Editing a minibinder against an ASCH domain-containing protein

The surface that the binder covered on its target, an ASCH domain-containing protein, was a patch of short helices and loops where hydrophobic side chains lay among acidic ones. All structures and binding outcomes described here were estimated by computation, and none was measured.

Target sequence: MKALSMKQPWGYLVQTGLKTIETRKWKTNYRGDILFVASKKIDTNFFDVVLTDQLINTHIDLDKLKNPKLGVALCIAELYDIKPMTVEHEASAFCETYPGAYSWFLRNIREVKPFPVTGKLSLFDVEVPL

Starting binder sequence: MDVDKYISQLPKDFQERVEKGGESAKKKLERIVKKALRRGITDPKDLVKLLYVVVYFVYDPNQ

Backbone model:
Amino acid sequence: MKALSMKQPWGYLVQTGLKTIETRKWKTNYRGDILFVASKKIDTNFFDVVLTDQLINTHIDLDKLKNPKLGVALCIAELYDIKPMTVEHEASAFCETYPGAYSWFLRNIREVKPFPVTGKLSLFDVEVPL
Amino acid sequence: MDVDKYISQLPKDFQERVEKGGESAKKKLERIVKKALRRGITDPKDLVKLLYVVVYFVYDPNQ
Repeated sequence: MKALSMKQPWGYLVQTGLKTIETRKWKTNYRGDILFVASKKIDTNFFDVVLTDQLINTHIDLDKLKNPKLGVALCIAELYDIKPMTVEHEASAFCETYPGAYSWFLRNIREVKPFPVTGKLSLFDVEVPL
Repeated sequence: MDVDKYISQLPKDFQERVEKGGESAKKKLERIVKKALRRGITDPKDLVKLLYVVVYFVYDPNQ
């Protein structure tokens, strides 16, 4: 299965189904399921980047946001489209647009039993335990 | 900017975490409040709650 690594707590937002758009400065022709993997890193700039109004209005569990799982698989979602990011995508991405951004459209979010995964750059292959 | 009026409403130990972070911490909290205001969060209780979360997450004394 294709996997994508994310710094926490961004991965938690995808796992909840609240963040249905991931953003990257690159795109792919791949469409289908992606395993989202939490890297071993916390994004220390998260609160500088995140839409704070969106975060407050969704009543996010603060304990899970602060103490996210690290270095493990979190969930699977279907990547069904990629488009240049626009302001209409911001609420679903939980961030403002930035130069060169592409919006990766996700649906059918489902959790997986966590298992260790070492993150790699871009899309990488992982064998998901049954 | 009146970020200090929101900081003063945090628990005392959280105010001490901000103080230990110095000018950099205050500037970060100020940017976060300005962004929230620009996006329409104006209730002081919500702004204090937001700062509580940021201090809890970023200025953890156990790191």

The 63-residue binder met this surface mainly with its third and fourth helices. From the third, Lys28, Arg31, Lys35, Arg38 and Arg39 faced the target's Asp48, Asp53 and Glu96. The fourth laid mostly hydrophobic side chains against the target's Phe47, Thr52, Ile56, Leu62, Leu65 and Lys66. Each mutant was made from, and compared with, the best design so far, called the reference.

Binding to the target under Lys35Arg was predicted to be improved. On the binder's third helix, lysine had hydrogen-bonded to the backbone of the target's Asp48 and Val49. Arginine kept these bonds, added one to the Val50 backbone, and packed on Asp48 and Val49 instead of Glu96. Its broad guanidinium group can donate hydrogen bonds in several directions, which probably suited this run of exposed backbone. The mutant became the reference.

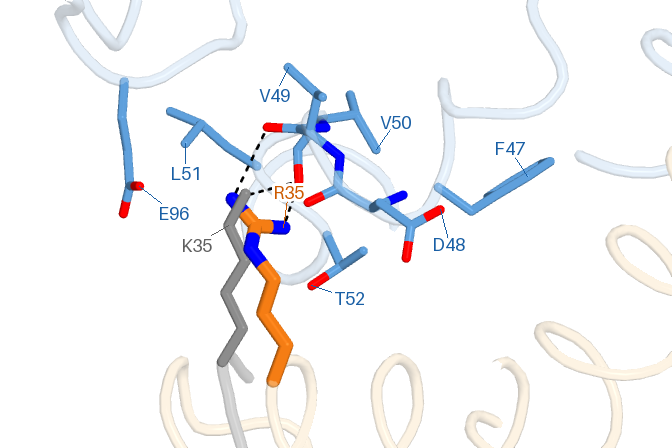
Lys35Arg beside target residues Asp48, Val49, Val50 and Glu96, with the old side chain gray, the new one orange and the target's residues blue. Dashes in these pictures mark polar contacts in a single prediction; a bond that most other predictions lack is treated as absent in the text.

For the Arg39Leu mutant, the computed strength of binding shrank. One turn along from the binder's Arg35, Arg39 had packed on the target's Leu51 and Asp53 and formed salt bridges with Asp53 and Glu96. Leucine only grazed Leu51 and Glu96. The binder's Arg38 picked up a salt bridge to Glu96, but apparently could not make up the loss.

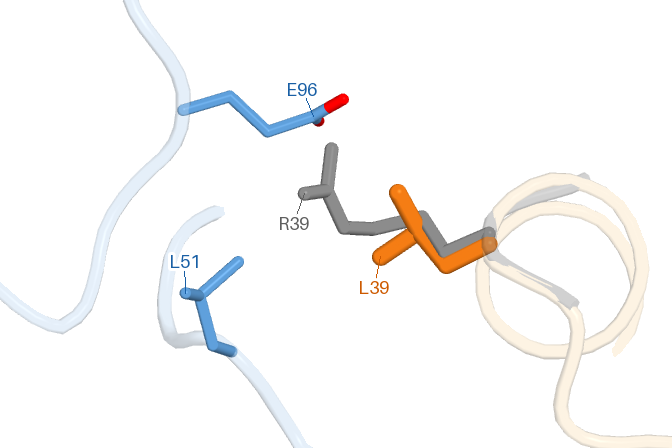
Arg39Leu near the target's Leu51 and Glu96, with the old binder laid onto the new pose.

With Arg35Met and Arg39Asp together, interaction with the target was expected to be strongly disfavoured. No reliable bound structure emerged. Methionine could not reproduce arginine's hydrogen bonds to the target backbone, and aspartate brought negative charge to a position facing the target's Asp53 and Glu96. Either edit, or both, could have been responsible.

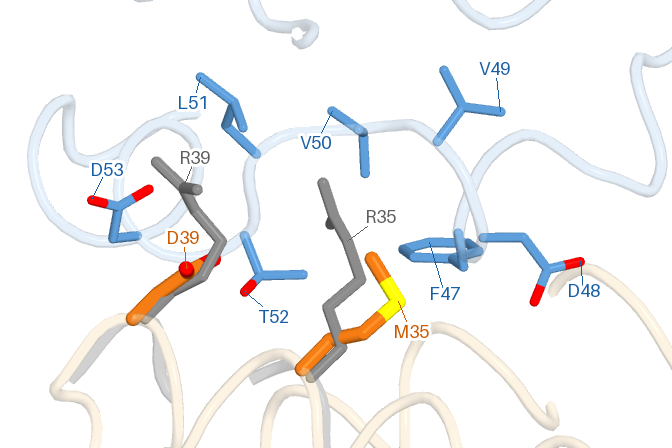
Arg35Met and Arg39Asp with the target's stretch from Phe47 to Asp53.

Binding under Lys28Phe and Val54Lys was predicted to be severely impaired, and the binder could not be placed with confidence. Its Lys28 had formed a salt bridge with the target's Asp48 and a hydrogen bond to the Thr44 backbone, while its Val54, on the fourth helix, had packed on Phe47. The pair removed a charge from a polar site and put one into a hydrophobic site, and the two effects could not be separated.

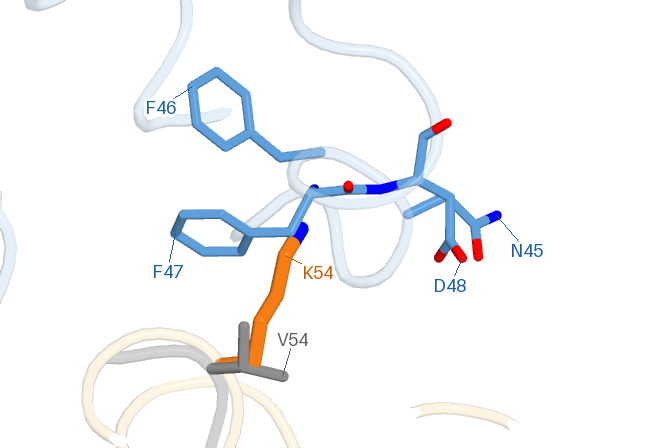
Val54Lys near the target's Phe46, Phe47 and Asp48, with the mutant laid onto the earlier design's pose.

For the Phe57Tyr mutant, the computed strength of binding persisted at about the same level. Near the end of the binder's fourth helix, phenylalanine had packed on the target's Ile42, Phe47, Leu65 and Pro68. Tyrosine retained these contacts, reached Pro9 and Lys66, and hydrogen-bonded to the Gln8 backbone. The new bond may only have repaid the cost of drawing a hydroxyl out of water. The reference was unchanged.

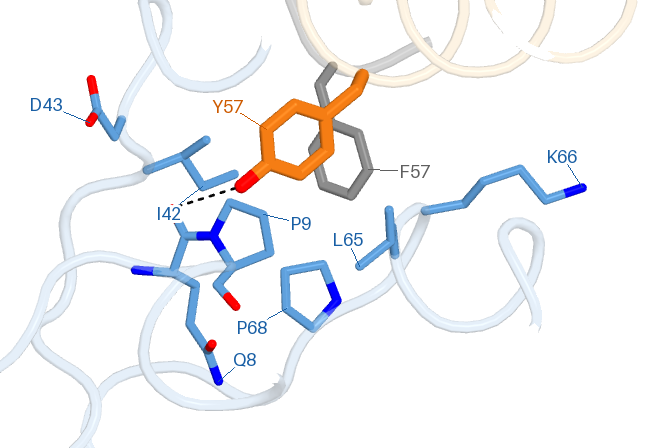
Phe57Tyr among the target's Gln8, Pro9, Ile42, Leu65, Lys66 and Pro68.

Under Arg39Ala, interaction with the target was expected to be disfavoured, and the model gave no dependable complex. Alanine is comfortable in a helix and too small to clash, so the likeliest cause was the loss of arginine's salt bridges and its packing on the target's Leu51.

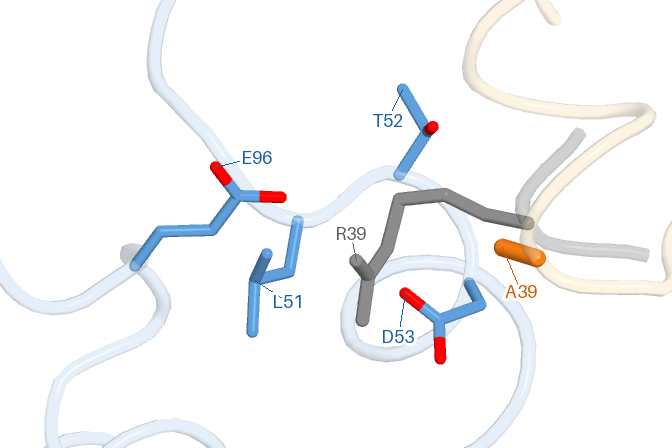
Arg39Ala opposite the target's Leu51, Asp53 and Glu96.

Binding under Arg31Lys was predicted to be roughly preserved. On the binder's third helix, Arg31 had formed a salt bridge with the target's Asp48, whereas lysine made no lasting contact. The binder shifted, and its Arg38 replaced Arg39 as the salt-bridge partner of the target's Glu96. Asp48 also had the binder's Lys28 as a partner, which may have made Arg31 dispensable. The edit was not kept.

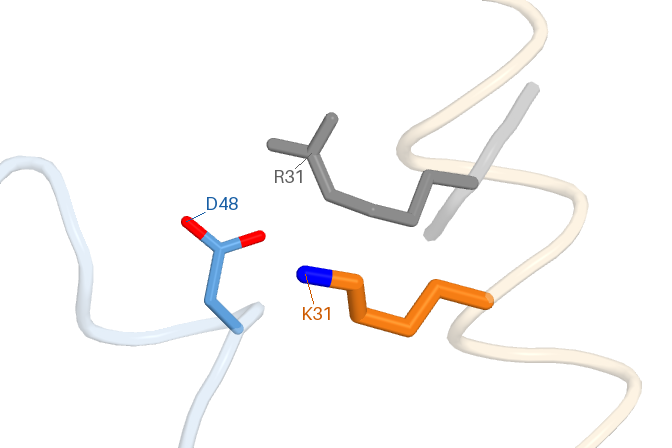
Arg31Lys beside the target's Asp48.

For the Arg31Ala mutant, the computed strength of binding held roughly steady. Alanine likewise lost the salt bridge to the target's Asp48, and the binder shifted in much the same way. Since this edit removed the charge altogether, the prediction seemed to depend little on position 31. The reference again stood.

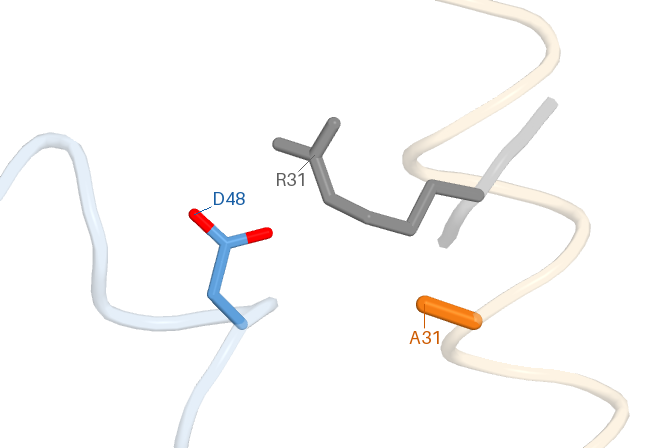
Arg31Ala beside the target's Asp48.

With Arg31Met and Arg39Glu combined, interaction with the target was expected to be disfavoured, and no trustworthy arrangement was found. Both of the binder's arginines had paired with acidic target residues. Given the tolerance already seen at position 31, suspicion fell on the glutamate, which would face the target's Asp53 and Glu96, although neither edit was tested alone.

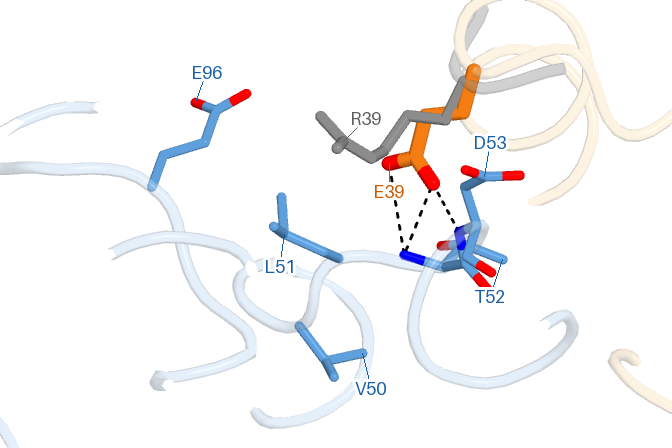
Arg39Glu opposite the target's Leu51, Asp53 and Glu96.

Binding under Arg35Glu was predicted to be impaired. The binder lost the hydrogen bonds from this side chain to the target backbone at Asp48, Val49 and Val50. A charged carboxylate cannot donate to backbone carbonyls, and this one also sat close to the like charge of the target's Glu96. Both features probably counted against it.

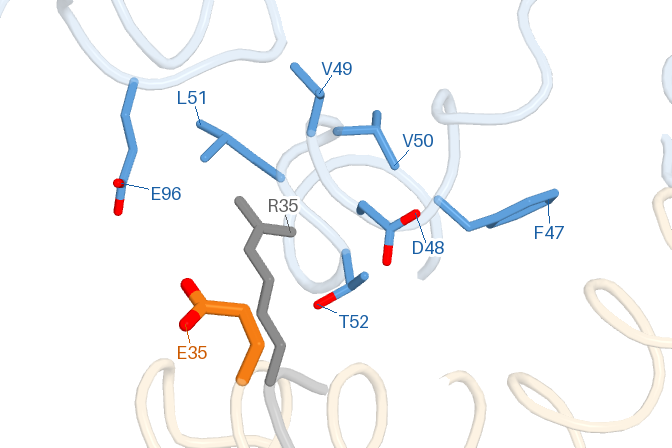
Arg35Glu near the target's Asp48, Val49, Val50 and Glu96.

For the mutant carrying Ile32Leu and Arg39Val, the computed strength of binding fell sharply, leaving the bound structure uncertain. The binder's Ile32 had packed on the target's Phe47 from the third helix. Leucine offered the same chemistry in another shape, while valine gave up the salt bridges at position 39. The latter fitted earlier losses there, but a contribution from leucine could not be excluded.

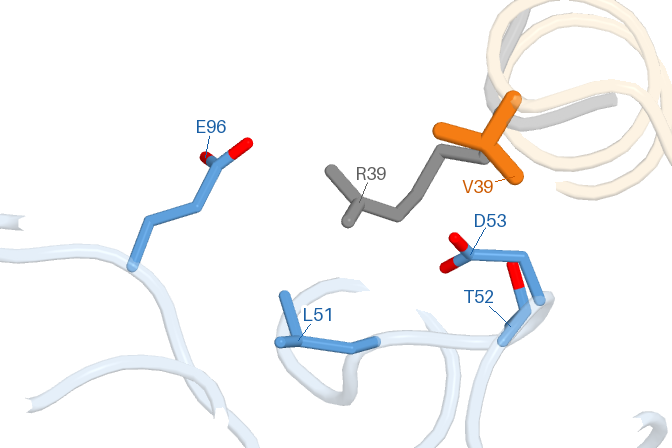
Arg39Val near the target's Leu51, Asp53 and Glu96, with the mutant laid onto the earlier design's pose.

Under Arg39Tyr, interaction with the target was expected to be disfavoured, and no binding geometry was well supported. Tyrosine is large and can donate a hydrogen bond, but it is uncharged. Those properties were apparently no substitute for a flexible cation between the target's Asp53 and Glu96.

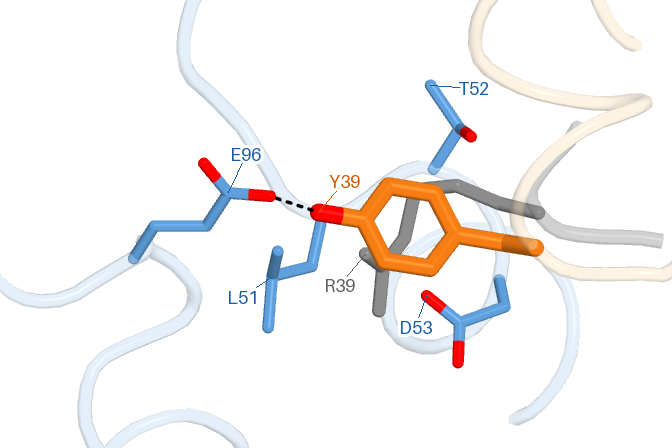
Arg39Tyr opposite the target's Leu51, Asp53 and Glu96.

Binding under Arg35Trp was predicted to be greatly impaired. Without a reliable model of the complex, the reason could only be inferred. A rigid indole with a single donor could hardly copy arginine's hydrogen bonds along the target backbone, and its bulk may have crowded the site.

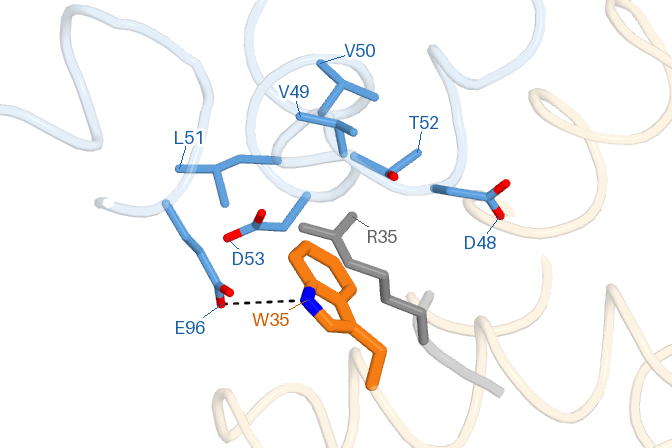
Arg35Trp beside the target's stretch from Asp48 to Asp53, and Glu96.

For the Arg35Val mutant, the computed strength of binding declined. Valine made no persistent contact where arginine had gripped the target backbone, and the binder's Ile41 lost its packing on the target's Thr52. With even a small side chain faring poorly, the position appeared to need reach and hydrogen-bond donors.

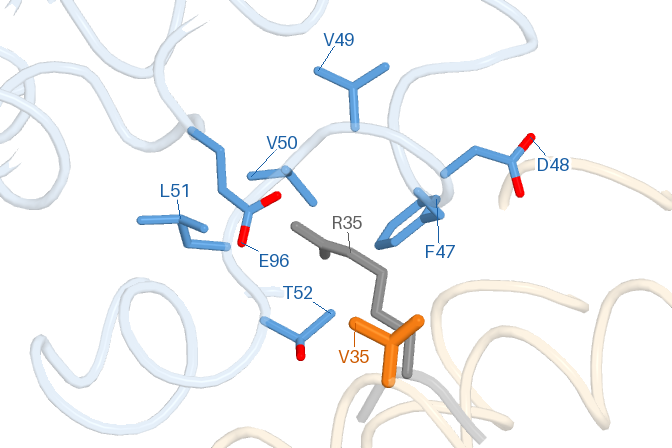
Arg35Val near the target's Asp48, Val49 and Val50.

Under Arg39Ile, interaction with the target was expected to be heavily disfavoured, and the binder found no convincing placement. Like leucine, isoleucine could form no salt bridge to the target's Asp53 or Glu96. Its branching near the backbone may also have suited the helix less well, but there were no contacts to explain why its penalty was larger.

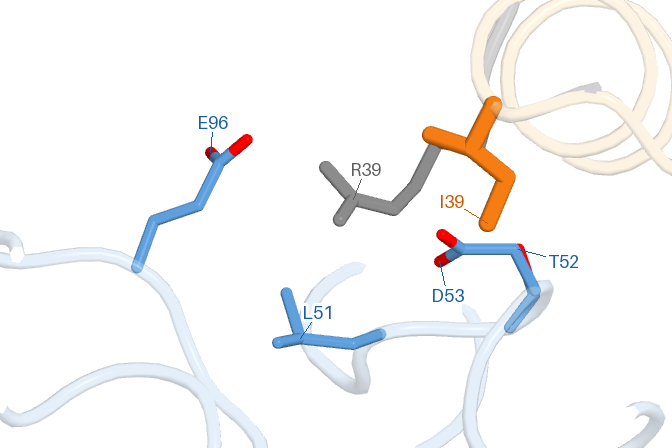
Arg39Ile near the target's Leu51, Asp53 and Glu96, with the mutant laid onto the earlier design's pose.

Binding under Leu50Gln was predicted to be greatly improved. In the reference, Leu50 of the binder's fourth helix had packed on the target's Phe47. Glutamine lay instead against Thr52, Asp53 and Ile56, a partly polar surface that plausibly suited its amide, although no hydrogen bond from it was seen. The binder also shifted: its Arg35 hydrogen-bonded to the target backbone at Phe47 in place of Val49, and its Arg38 took over the salt bridge to Glu96. Similar changes had accompanied Arg31Ala without benefit, so the shift alone did not seem to explain the gain. This mutant became the reference.

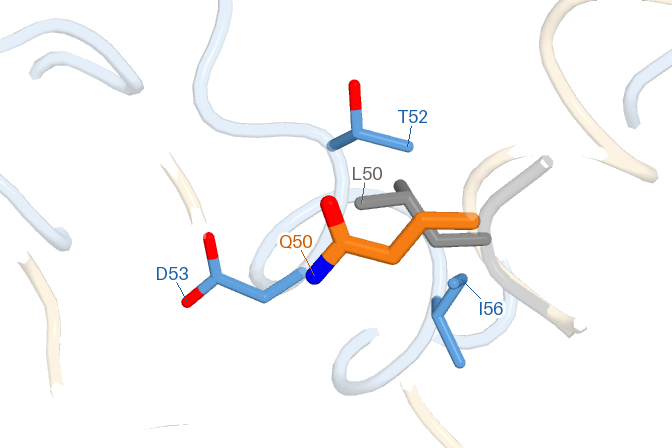
Leu50Gln against the target's Thr52, Asp53 and Ile56, with the old binder laid onto the new pose.

For the mutant carrying Val53Ile and Val54Met, the computed strength of binding shrank. The binder's Val53 had packed on the target's Phe47, Thr52, Ile56 and Leu62, but isoleucine kept only Thr52 and Ile56. Methionine at position 54 still touched Phe47, as valine had. The larger pair may have fitted the middle of the fourth helix less snugly, though neither edit could be singled out.

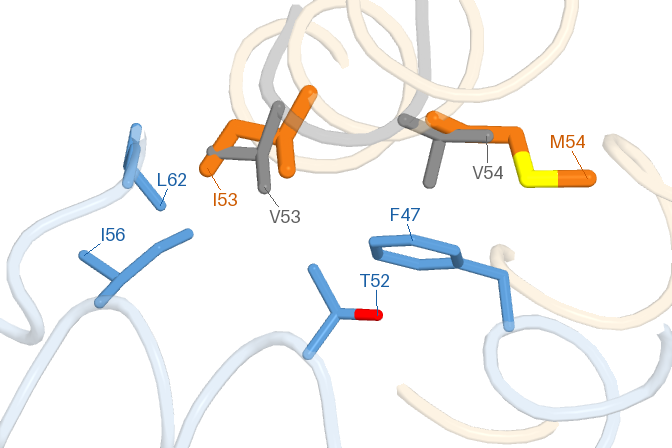
Val53Ile and Val54Met against the target's Phe47, Thr52, Ile56 and Leu62.

With Tyr56Leu and Phe57Leu together, interaction with the target was expected to be favoured. The binder's Tyr56 had packed on the target's Leu62 and hydrogen-bonded to Asp63 and Lys66, whereas leucine merely brushed Leu62 and Lys66. At position 57, leucine kept the packing on Phe47 and Lys66 and exchanged Leu65 for Leu62. The binder's Val53 lost its contacts with Phe47, Thr52 and Leu62. Smaller side chains perhaps let the helix settle more easily, but the contacts did not account for the gain or assign it to either edit. Both were carried into the new reference.

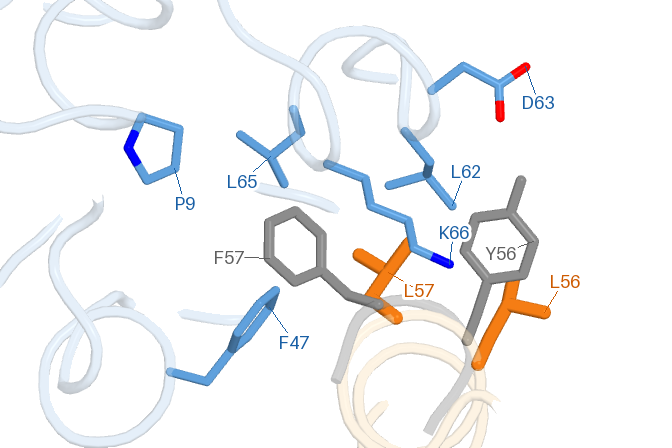
Tyr56Leu and Phe57Leu among the target's Phe47, Leu62, Asp63, Leu65 and Lys66.

Binding under Arg35Pro was predicted to be severely impaired, with no credible complex. The binder's Arg35 had been hydrogen-bonding to the target backbone at Phe47, Asp48 and Val50, and packing on Val49, Leu51 and Glu96. Proline could donate none of these bonds and probably distorted the third helix as well.

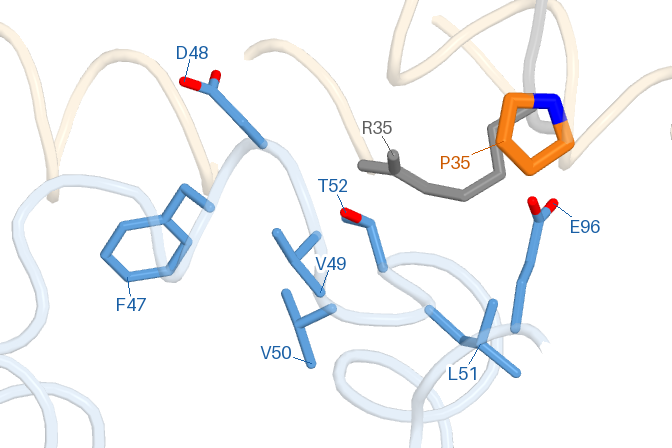
Arg35Pro beside the target's stretch from Phe47 to Thr52, and Glu96.

The best design overall therefore carried Lys35Arg, Leu50Gln, Tyr56Leu and Phe57Leu. Its interface was modelled with confidence, and its predicted binding was far better than that of the starting design.

Final binder sequence: MDVDKYISQLPKDFQERVEKGGESAKKKLERIVKRALRRGITDPKDLVKQLYVVVLLVYDPNQ

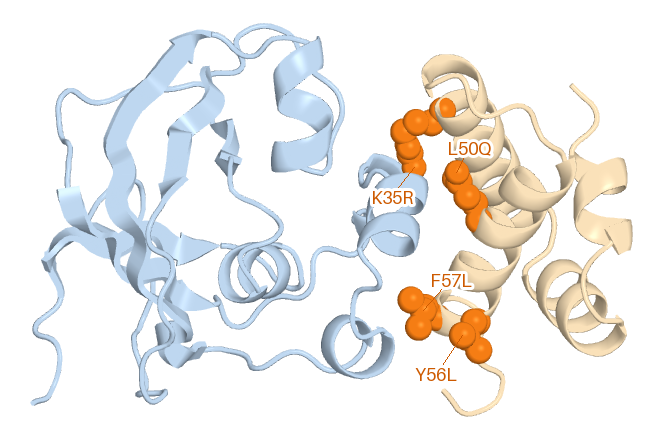
The whole final complex, with the target pale blue, the binder pale orange and the side chains that differ from the start as orange spheres.

Against this target, the predictions favoured a binder with one positively charged helix and one largely hydrophobic helix. On the charged helix, position 35 did best with arginine, hydrogen-bonding to the target backbone between Phe47 and Val50. Position 39 also called for arginine, which in the best design paired with the target's Asp53 and Glu90. The binder's Lys28 and Arg38 added salt bridges to Asp48 and Glu96, while position 31 tolerated lysine or alanine.

On the other helix, the predictions favoured glutamine over leucine at position 50, facing the target's Thr52, Asp53 and Ile56. Modest hydrophobic side chains completed the interface, with the binder's Val53 on Ile56 and its Val54, Leu57 and Val58 around Phe47. Aromatic rings were unnecessary at positions 56 and 57, where a pair of leucines did better. The clearest things to avoid were acidic or uncharged replacements at positions 35 and 39. On the weaker evidence of paired edits, the predictions also discouraged a charge at position 54 and enlarging positions 53 and 54 together.